# Reading an Antibody Interface on a DUF2799 Domain Protein

The target surface in these notes is a loop running into a helix. The loop, from Lys89 to Glu98, offers a mixture of charge and aromatic rings: Lys89, Tyr90, Phe95, Asp96, Tyr97 and Glu98. The helix that follows presents Pro101, Val104 and His108. To one side lie Gln43, in another loop, and the helical residues Asn64 and Val68. The protein is a DUF2799 domain-containing protein from Photobacterium, and the binder is an antibody Fv, made of a heavy and a light variable domain.

Target sequence: MKLITAILASIFLFGCSATDTQLAKQDQWEQLGFNDGARGKHQRSATELTFLTVVDQDQVEKYNNGFVRGNAQFCNLDTAYENGLYGKKYQGQCFDYEHEPELVSAWHKGYERYVIMRETFEVSSSD

Starting binder, heavy then light: VH: EVKLLESGPGLVAPSESLSITCTISGFLLTFGTSSWIRQPPGKGLEWLGVIWLGGKKSFNSLFKSRLSITRDNSKSQVFLEMDSLQTDDTAMYYCAKLKPGSTFDYWGQGTSVTVSS VL: EIVMTQSPKFMSTSIGDRVNITCKATQNVDYLITWYQQKPGQSPQALIFLAENQATGVPARFTGSGSGTDFTLTINNVKSEDLADYFCLQSDRTPYTFGSGTKLEIK

Backbone model:
Amino acid sequence: MKLITAILASIFLFGCSATDTQLAKQDQWEQLGFNDGARGKHQRSATELTFLTVVDQDQVEKYNNGFVRGNAQFCNLDTAYENGLYGKKYQGQCFDYEHEPELVSAWHKGYERYVIMRETFEVSSSD
Amino acid sequence: EVKLLESGPGLVAPSESLSITCTISGFLLTFGTSSWIRQPPGKGLEWLGVIWLGGKKSFNSLFKSRLSITRDNSKSQVFLEMDSLQTDDTAMYYCAKLKPGSTFDYWGQGTSVTVSS
Amino acid sequence: EIVMTQSPKFMSTSIGDRVNITCKATQNVDYLITWYQQKPGQSPQALIFLAENQATGVPARFTGSGSGTDFTLTINNVKSEDLADYFCLQSDRTPYTFGSGTKLEIK
């Protein structure tokens, strides 16, 4: 079965765009919104959603509701350190939450560890 | 496109109350955090308070006893009320989302409030 | 309450110059600092968030640095459109507090 090849071609060639378009065409606007929020992406405006397909106001509302749920998951303090450790910079996605300062602190600590590990690897490779 | 628009009374007599409406388009209000800021003529910015995503509120302690912030999600509106106005409450009043969530910080155009007899 | 001491209050500069504006917090605010530009007759607009990150659409000549209590906004290669007031804001804890502002004039 050519499942691995088909999956890789689908994911790498049309990654988020192809998956996003498929969700939009299947009327899965809440899932699309959830994916955006959970990945820490910008919330799409109604205009930006039209880049995928024609949308109505009810579909925009479903997207926005999904986005709120996904963003809540992204803004969990438990994952902040790990996100920093993977070398991601925090971009203010959790500005709606009072606990954002604690999240920033944890994220920063993870990122400092990422920098230290990267520099150690680069020194070992060079020397 | 996210837009914030303040609507207020313009002129208020001393000792009266102020009510300003912030109308937000482009976001679902149930998701959004909104802050109120003012700028007296020729002076700097003063943060007044915020209503958070879950409806919890925080206020500048200098104004706390005079302020009320409420929200109507069905109308995408946030409201600022301030009691016992005096002439030094004359300022431009802004509603804003102060932190970039997706690299944007959003401010309304402001509404001017003059406290005068 | 965290007081943000901003300096200078006024600065007159020439096109092409490099400008540094500083904010000092009375307590550690980590890197939860936003820098704003307010052009005459306009609302403030964010330039830099989280101390060092450029907001979308902000020219590369605007940079931010610092953490903890000492923060700097740098404007490289000043242009005539940079005539504005500049403010820092700490958002580490409520009440949020703004710096007193810096008026930048272009000669």
């Amino acid at each position: 079965m050519k499942l691995i090849t088909a999956i890789l071609a689908s994911i790498f060639l049309f990654g988020c765009s192809a998956t996003d378009t498929q969700l939009a065409k299947q009327d899965q606007w809440e899932q699309l919104g959830f994916n955006d929020g959970a990945r820490g992406k910008h919330q799409r405006s109604a205009t930006e959603l039209t880049f995928l397909t024609v949308v109505d106001q009810d579909q925009v509302e479903k997207y926005n509701n999904g986005f709120v749920r996904g963003n809540a998951q992204f803004c969990n303090l438990d994952t902040a350190y790990e996100n920093g450790l993977y070398g991601k910079k925090y971009q203010g996605q959790c500005f709606d939450y009072e606990h954002e300062p604690e999240l920033v602190s944890a994220w920063h600590k993870g990122y400092e560890r990422y920098v230290i590990m990267r520099e150690t690897f680069e020194v070992s490779s060079s020397d | 496109e996210v837009k914030l628009l303040e609507s207020g009374p313009g002129l208020v007599a001393p000792s009266e109350s102020l009510s300003i409406t912030c109308t937000i388009s482009g976001f679902l209000l149930t998701f959004g955090t909104s802050s109120w800021i003012r700028q007296p003529p020729g002076k700097g910015l003063e943060w007044l308070g915020v209503i958070w995503l879950g409806g919890k509120k925080s206020f500048n302690s200098l104004f706390k006893s005079r302020l009320s912030i409420t929200r109507d999600n069905s109308k995408s509106q946030v409201f600022l009320e301030m009691d016992s106005l005096q002439t030094d409450d004359t300022a431009m009043y802004y509603c804003a989302k102060l932190k970039p969530g997706s690299t944007f910080d959003y401010w309304g155009q402001g509404t001017s409030v003059t406290v005068s007899s | 309450e965290i007081v943000m001491t901003q300096s200078p209050k006024f600065m007159s500069t020439s096109i092409g110059d490099r400008v540094n504006i500083t904010c000092k917090a009375t307590q550690n605010v980590d890197y939860l600092i936003t820098w704003y530009q307010q052009k005459p007759g306009q609302s403030p607009q964010a330039l830099i968030f989280l101390a060092e990150n450029q907001a979308t659409g902000v020219p590369a000549r605007f940079t931010g640095s610092g953490s903890g209590t000492d923060f700097t906004l740098t404007i490289n290669n000043v242009k005539s459109e940079d005539l504005a007031d500049y403010f820092c804001l700490q958002s580490d804890r409520t009440p949020y507090t703004f710096g007193s502002g810096t008026k930048l004039e272009i000669k």

Residues are numbered sequentially along each chain, so the numbers do not follow an antibody numbering scheme. Nothing here was measured in a laboratory: the structures and the outcomes alike were computed by a structure prediction model.

In the starting model, the heavy chain covered the acidic end of the loop. Heavy Thr33 hydrogen-bonded to Asp96, heavy Trp52 lay against Asp96, Tyr97 and Glu98, and heavy Lys56 formed a salt bridge with Glu98. The light chain covered the helix with Tyr31 and Leu32, while its Leu50 met Tyr90 and Gln91 and its Glu52 paired with Lys89. Each step below altered the best design so far, called the parent.

## 1. Heavy W52H with light Y31T, L32M and F49H

This set of four changes was predicted to be damaging, and the parent stayed as it was. In the parent, heavy Trp52 in CDR-H2 covered Asp96, Tyr97 and Glu98. Light Tyr31 and Leu32, both in CDR-L1, covered Pro101, Val104 and His108, and the framework residue light Phe49 touched Gln91. The variant's placement on the target was too uncertain for its new contacts to be read. A likely factor is the loss of nonpolar and aromatic surface at several contact points at once, but the four changes cannot be separated.

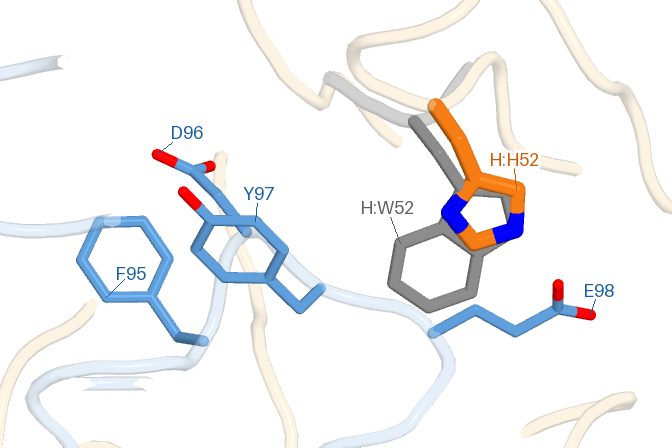
Heavy W52H laid onto the earlier design's pose, with the old side chain in gray, the new one in orange and target residues Phe95, Asp96, Tyr97 and Glu98 in blue. The close-ups each come from a single predicted structure, whose polar contacts are dashed; some don't hold up in repeat predictions, and the text doesn't count them.

## 2. Heavy G32A and G101Y

Predicted affinity fell with this pair, so the parent was kept. Heavy Gly32, in CDR-H1, had only grazed Asp96, and Ala32 did the same. Heavy Gly101, in CDR-H3, had made slight contact with Gln91 and Gln93. Tyr101 instead lay against Tyr90, Glu100 and Val104, and the whole antibody shifted. Heavy Lys97 gained contact with Phe95, but light Tyr31 lost Val104, light Phe49 lost Gln91 and light Leu50 lost Tyr90. The bulky Tyr probably displaced the light chain from ground it already held.

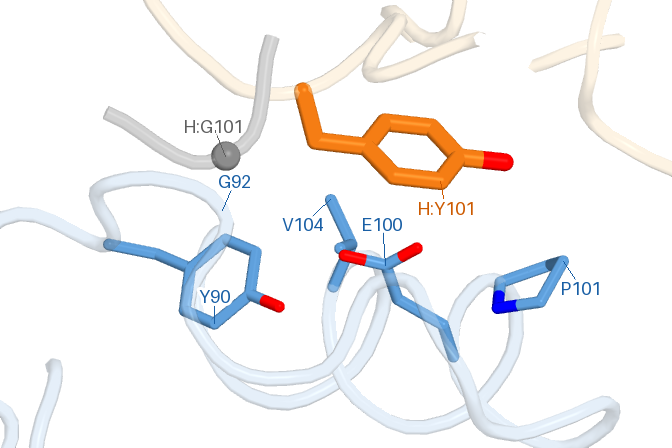
Heavy G101Y, with the old binder laid onto the new pose, near target residues Tyr90, Gly92, Glu100, Pro101 and Val104.

## 3. Heavy T33I and G101S

Together these changes were predicted to be severely damaging, and the parent remained. Heavy Thr33, in CDR-H1, had bonded to Asp96 through both its backbone and its side chain. Heavy Gly101 had made only slight contact with Gln91 and Gln93. No trustworthy placement emerged for the variant. Ile has no polar group in its side chain, so it could not have replaced Thr's side-chain hydrogen bonds; that plausibly contributed, though G101S may have done harm too.

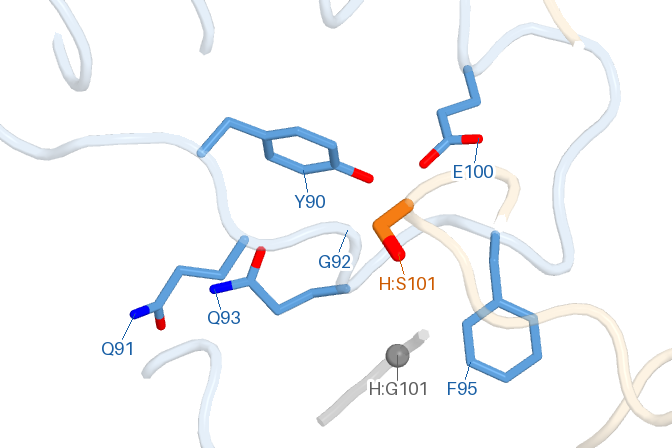
Heavy G101S laid onto the earlier design's pose, with target residues Tyr90, Gln91, Gly92, Gln93, Phe95 and Glu100.

## 4. Heavy T33I with light Y31G

A large fall in predicted affinity followed, and the parent was again retained. The heavy-chain change was the same Thr-to-Ile swap beside Asp96, now with a different partner. Light Tyr31 had rested on Val104 and His108, and Gly has no side chain with which to cover them. The model again gave no dependable arrangement of the complex. Losing polar side-chain bonding at Asp96 may explain part of the result, but the light-chain change cannot be excluded.

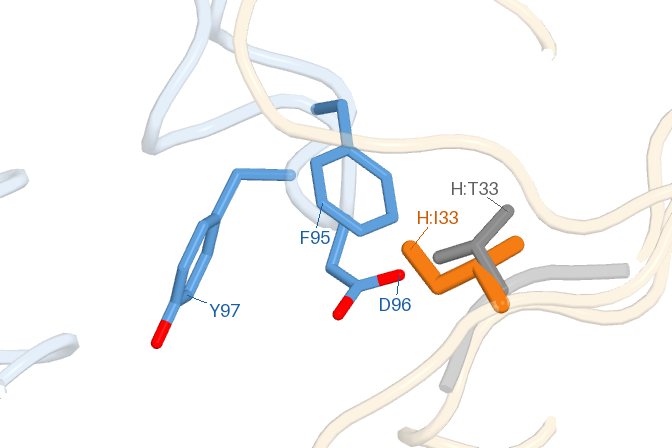
Heavy T33I laid onto the earlier design's pose, with target residues Phe95, Asp96 and Tyr97.

## 5. Heavy F31G and K99Q

This pair was predicted to be tolerated, with no clear gain or loss, and it was not carried forward. Heavy Phe31, in CDR-H1, had covered Phe67 and Val68, and Gly31 gave up that contact. Heavy Lys99, in CDR-H3, had no lasting contact before, whereas Gln99 lay against Phe95. The antibody also shifted, and light Glu52 lost its salt bridge with Lys89. The new contact may have offset the losses, but the pair does not show how much each change contributed.

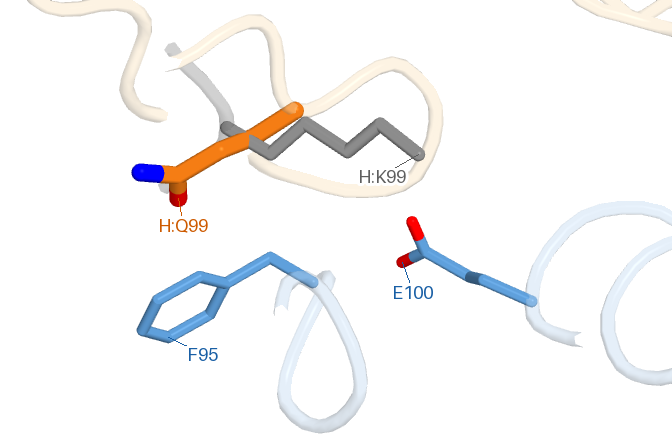
Heavy K99Q in CDR-H3, near target residues Phe95 and Glu100.

## 6. Heavy L98F with light D92N

The two changes were predicted to be advantageous, and the design carrying both became the new parent. Heavy Leu98, in CDR-H3, had made no steady contact with the target; Phe98 lay against Phe95. Light residue 92, in CDR-L3, only grazed Pro101 both as Asp and as Asn. Elsewhere, light Asp30 gained contact with Val104, while light Phe49 lost Gln91. The new aromatic contact with Phe95 is a reasonable explanation, although D92N was not tested apart from it.

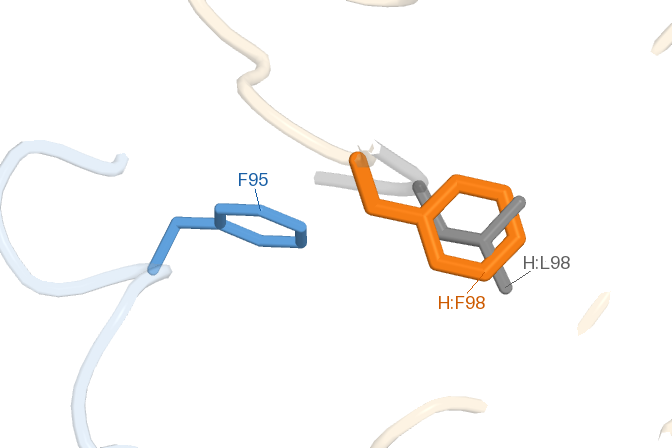
Heavy L98F in CDR-H3, facing target residue Phe95.

## 7. Heavy T33S with light L32R, S91A and N92S

Predicted affinity fell, and the parent stood. Heavy Ser33 kept both the backbone and the side-chain hydrogen bonds to Asp96. Light Arg32 exchanged Leu32's contacts with Pro101 and Val104 for Phe95 and a salt bridge with Glu100. Light Ala91 lost a slight touch on Pro101, which Ser92 retained, and light Asp30 no longer reached Val104. Giving up nonpolar cover on the helix may have cost more than the new charge pair returned, but four changes were made together.

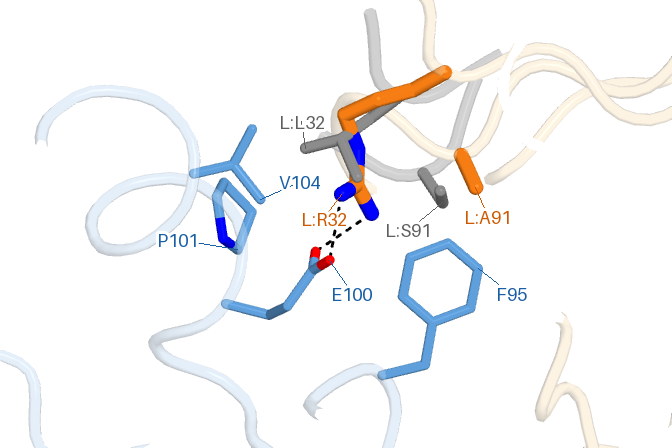
Light L32R and S91A, near target residues Phe95, Glu100, Pro101 and Val104.

## 8. Heavy F27Y with light D30N

This combination was predicted to be tolerated, leaving affinity about level, and the parent did not change. Heavy Phe27, in CDR-H1, had barely reached Asn64, and Tyr27 lost even that. Light residue 30, in CDR-L1, lay against Val104 as either Asp or Asn. The small effect fits the small change in contacts: the contact at light 30 did not appear to need a negative charge.

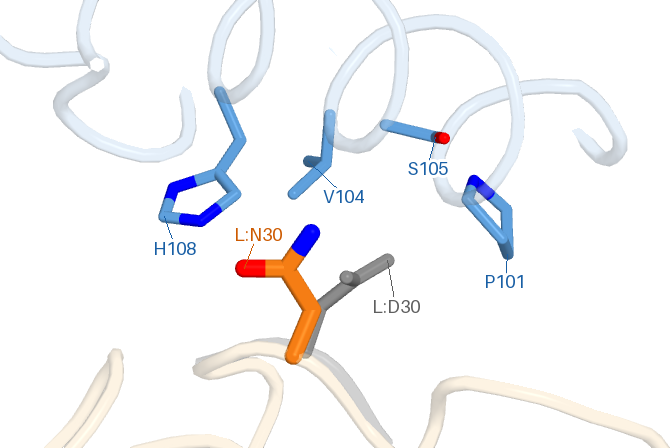
Light D30N in CDR-L1, near target residues Pro101, Val104, Ser105 and His108.

## 9. Heavy F27V with light Y31I, L32I and L50H

These four changes were predicted to be damaging and were set aside. Light Ile31 and Ile32 held the same target residues as Tyr31 and Leu32. Light His50, in CDR-L2, kept Tyr90, lost Gln91, and gained Phe95, Val104 and a hydrogen bond to Glu100. Heavy Val27 only brushed Gln43. As the antibody shifted, light Asp30 exchanged its contact with Val104 for a hydrogen bond to Ser105, and light Glu52 lost its salt bridge with Lys89. That lost charge pair may have mattered, but the gains and losses do not settle the cause.

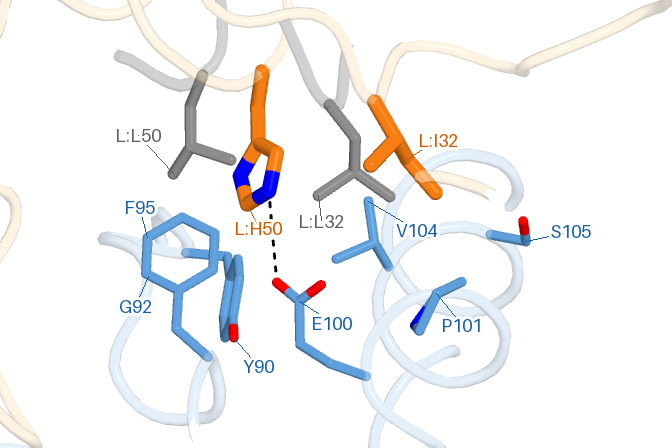
Light L50H and L32I, near target residues Tyr90, Gly92, Phe95, Glu100, Pro101, Val104 and Ser105.

## 10. Heavy L53R and F98H

Predicted affinity rose with this pair, which was carried forward as the new parent. Heavy Leu53, in CDR-H2, had lain against Asp96 and Tyr97. Arg53 contacted Val68 and Asp96 and formed a salt bridge with Asp96. Heavy His98 kept the contact with Phe95. Heavy Ser58 gained a hydrogen bond to Glu98, while Thr33 and Lys56 lost some packing but kept their polar links to Asp96 and Glu98. Arg's positive charge suits this acidic patch and is the likeliest source of the gain, though F98H came with it.

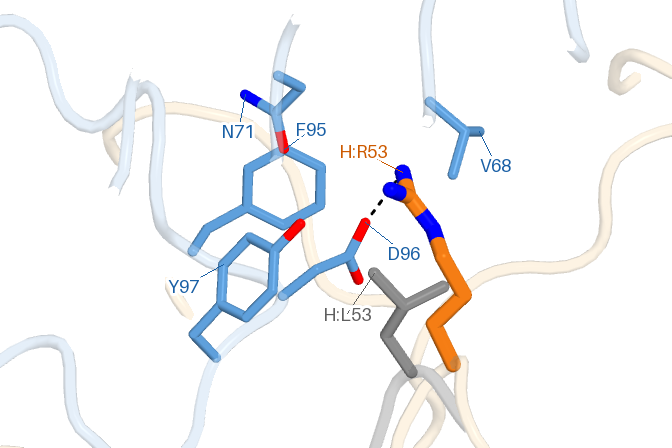
Heavy L53R in CDR-H2, near target residues Val68, Asn71, Phe95, Asp96 and Tyr97.

## 11. Heavy T33Y and W52Y

The double change was predicted to be strongly damaging, so the parent was unchanged. Heavy Tyr33 touched Phe95 and Asp96 but lost both of Thr33's hydrogen bonds to Asp96. Heavy Tyr52 still covered Tyr97 and Glu98 but no longer Asp96, and heavy Ser58 lost its bond to Glu98. Fewer polar links to the acidic residues probably weakened the modelled complex; the share owed to each change is unknown.

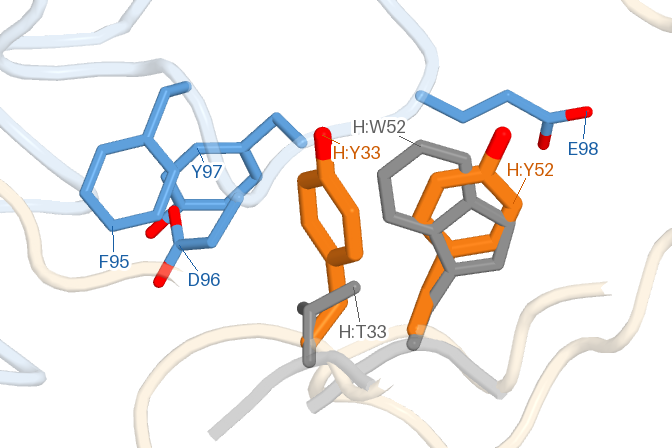
Heavy W52Y and T33Y, near target residues Phe95, Asp96, Tyr97 and Glu98.

## 12. Heavy L28A and G32N

Little changed in predicted affinity: the pair was tolerated, and the parent was kept. Heavy Leu28, in CDR-H1, had rested on Asn64, and the smaller Ala28 made no steady contact. Heavy Asn32 grazed Asp96 just as Gly32 had. The contact between a nonpolar Leu and a polar Asn64 was probably worth little here.

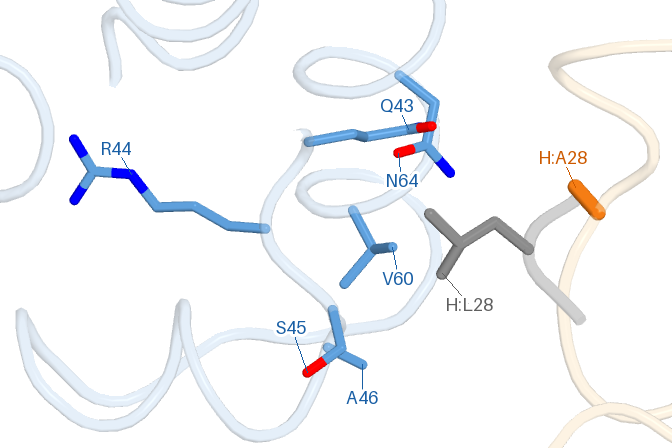
Heavy L28A in CDR-H1, near target residues Gln43, Arg44, Ser45, Ala46, Val60 and Asn64.

## 13. Heavy L28S, L29D and D105G with light D30N

This group was predicted to be advantageous, and all four changes passed into the new parent. Heavy Ser28 gave up the contact with Asn64. Heavy Asp29, also in CDR-H1, slightly touched Gln43, where Leu29 had made no steady contact. Heavy residue 105, in CDR-H3, stayed clear of the target as both Asp and Gly. Light Asn30 kept Val104 and added His108. That wider contact may have helped, but the contacts do not fully explain the gain, and no single change can claim it.

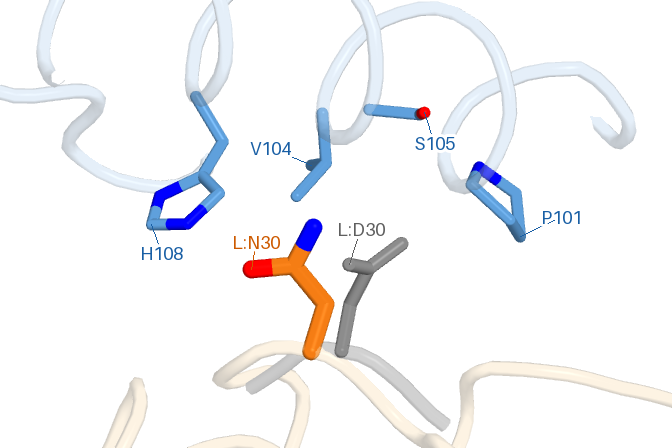
Light D30N in CDR-L1, near target residues Pro101, Val104, Ser105 and His108.

## 14. Heavy H98V with light L32V

Predicted affinity fell sharply, and the parent was retained. Heavy Val98 still touched Phe95, but heavy Pro100 lost its own contact there. Light Val32 kept Val104 and lost Pro101, and light Asn30 lost Val104. Heavy Ser58's bond to Glu98 also disappeared. There were gains as well: a side-chain bond from heavy Thr33 to the backbone of Asp96, and contacts from heavy Lys56 to Glu98 and light Leu50 to Phe95. Two smaller side chains probably filled the interface less well, though their effects were not separated.

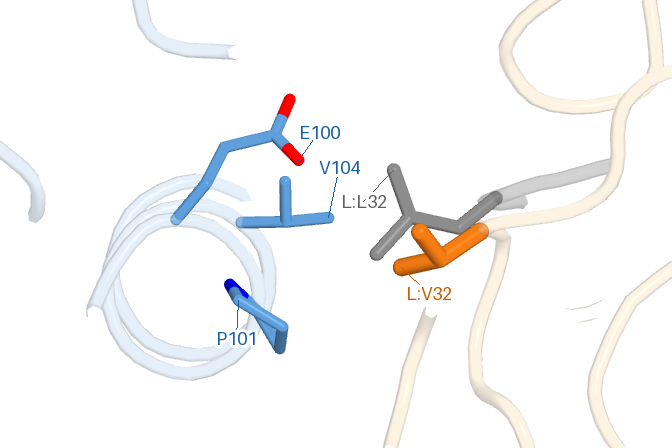
Light L32V in CDR-L1, near target residues Glu100, Pro101 and Val104.

## 15. Heavy H98F and K99E

These neighboring changes were predicted to be tolerated, and the parent was not replaced. Heavy Phe98 lay against Phe95 just as His98 had. Heavy residue 99 only grazed Phe95, whether as Lys or as Glu. Both side chains at 98 are aromatic, which may be why the exchange mattered so little.

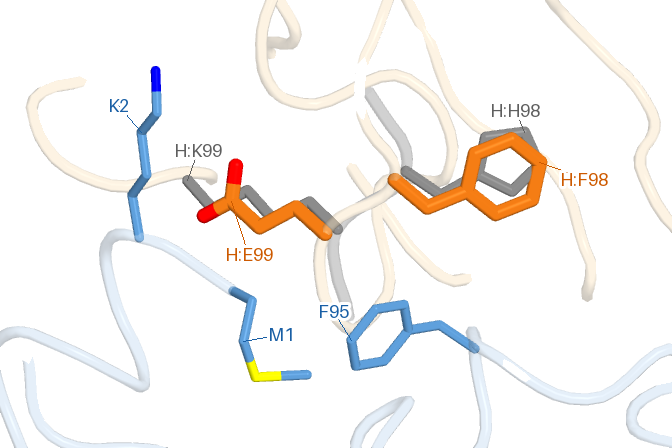
Heavy H98F and K99E in CDR-H3, near target residues Met1, Lys2 and Phe95.

## 16. Heavy R53P with light N30S

The pair was predicted to be damaging, and the parent remained in place. Heavy Pro53 still touched Asp96 but lost both Val68 and the salt bridge. Light Ser30 merely grazed Val104, where Asn30 had rested on Val104 and His108, and light Tyr31 lost Val104 too. Pro carries no charge to pair with Asp96, a probable part of the decline, alongside the reduced light-chain contact.

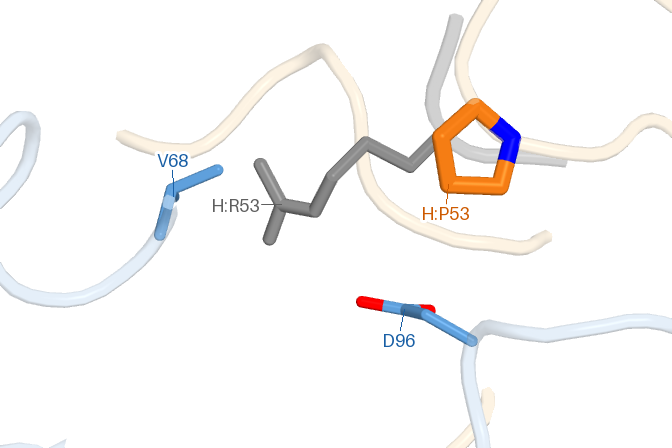
Heavy R53P in CDR-H2, near target residues Val68 and Asp96.

## 17. Heavy G101T with light L50D

A large drop in predicted affinity followed, and the parent was kept. Heavy Thr101 made slight contact with His42 and Gln91, much as Gly101 had with Gln91 and Gly92. Light Asp50 barely reached Tyr90 and lost Gln91. Light Asn30 came away from Val104 and His108, and light Glu52 lost its salt bridge with Lys89, while heavy Pro100 gained His42 and Gly92. Replacing nonpolar Leu50 with a charged, shorter Asp probably weakened the cover over Tyr90, but G101T may also have contributed.

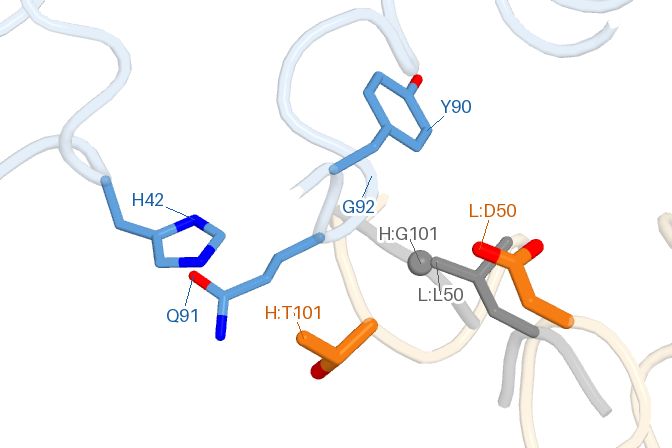
Light L50D and heavy G101T, near target residues His42, Tyr90, Gln91 and Gly92.

## The design that stood at the end

The best design was the parent established in step 13. It differed from the start by heavy L28S, L29D, L53R, L98H and D105G, and by light D30N and D92N. Its predicted affinity was far above that of the starting binder, and its modelled interface was confident.

Final binder, heavy then light: VH: EVKLLESGPGLVAPSESLSITCTISGFSDTFGTSSWIRQPPGKGLEWLGVIWRGGKKSFNSLFKSRLSITRDNSKSQVFLEMDSLQTDDTAMYYCAKHKPGSTFGYWGQGTSVTVSS VL: EIVMTQSPKFMSTSIGDRVNITCKATQNVNYLITWYQQKPGQSPQALIFLAENQATGVPARFTGSGSGTDFTLTINNVKSEDLADYFCLQSNRTPYTFGSGTKLEIK

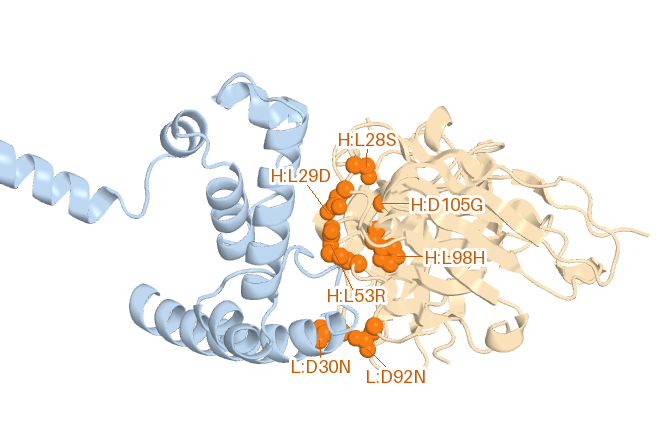
The whole final complex, with the target in pale blue, the binder in pale orange and the side chains that differ from the start as orange spheres.

## What this target wants from a binder

The predictions favored a heavy chain that answers the acidic loop with hydrogen bonds and positive charge. At heavy 33, a small hydroxyl side chain suited Asp96: Thr was never bettered, Ser kept the bonds within a losing group, and Ile and Tyr appeared only in strongly damaging pairs. Arg at heavy 53 and Lys at heavy 56 supplied charge for Asp96 and Glu98. Trp at heavy 52 gave broad cover, and both sets that replaced it lost ground.

Heavy 98 favored an aromatic side chain against Phe95. Phe and His performed about equally, while Val appeared in a strongly damaging pair. Heavy 101 was best left as Gly, since Tyr, Ser and Thr all came in losing pairs.

On the light chain, the predictions favored Tyr31 and Leu32 over Pro101, Val104 and His108, with Asn30 beside them. Leu50 was preferred near Tyr90, and Glu52 was worth keeping opposite Lys89. Replacements at 31, 32 and 50 all belonged to losing sets, so caution there is sensible, but the blame is shared.

The edge near Gln43 and Asn64 was more forgiving, as heavy 28 accepted Ala or Ser. What the predictions warned against was losing the polar links to Asp96, thinning the nonpolar cover on the helix, or adding a contact that pushes the antibody off others. A new contact was no guarantee of a gain: several losing designs made them too.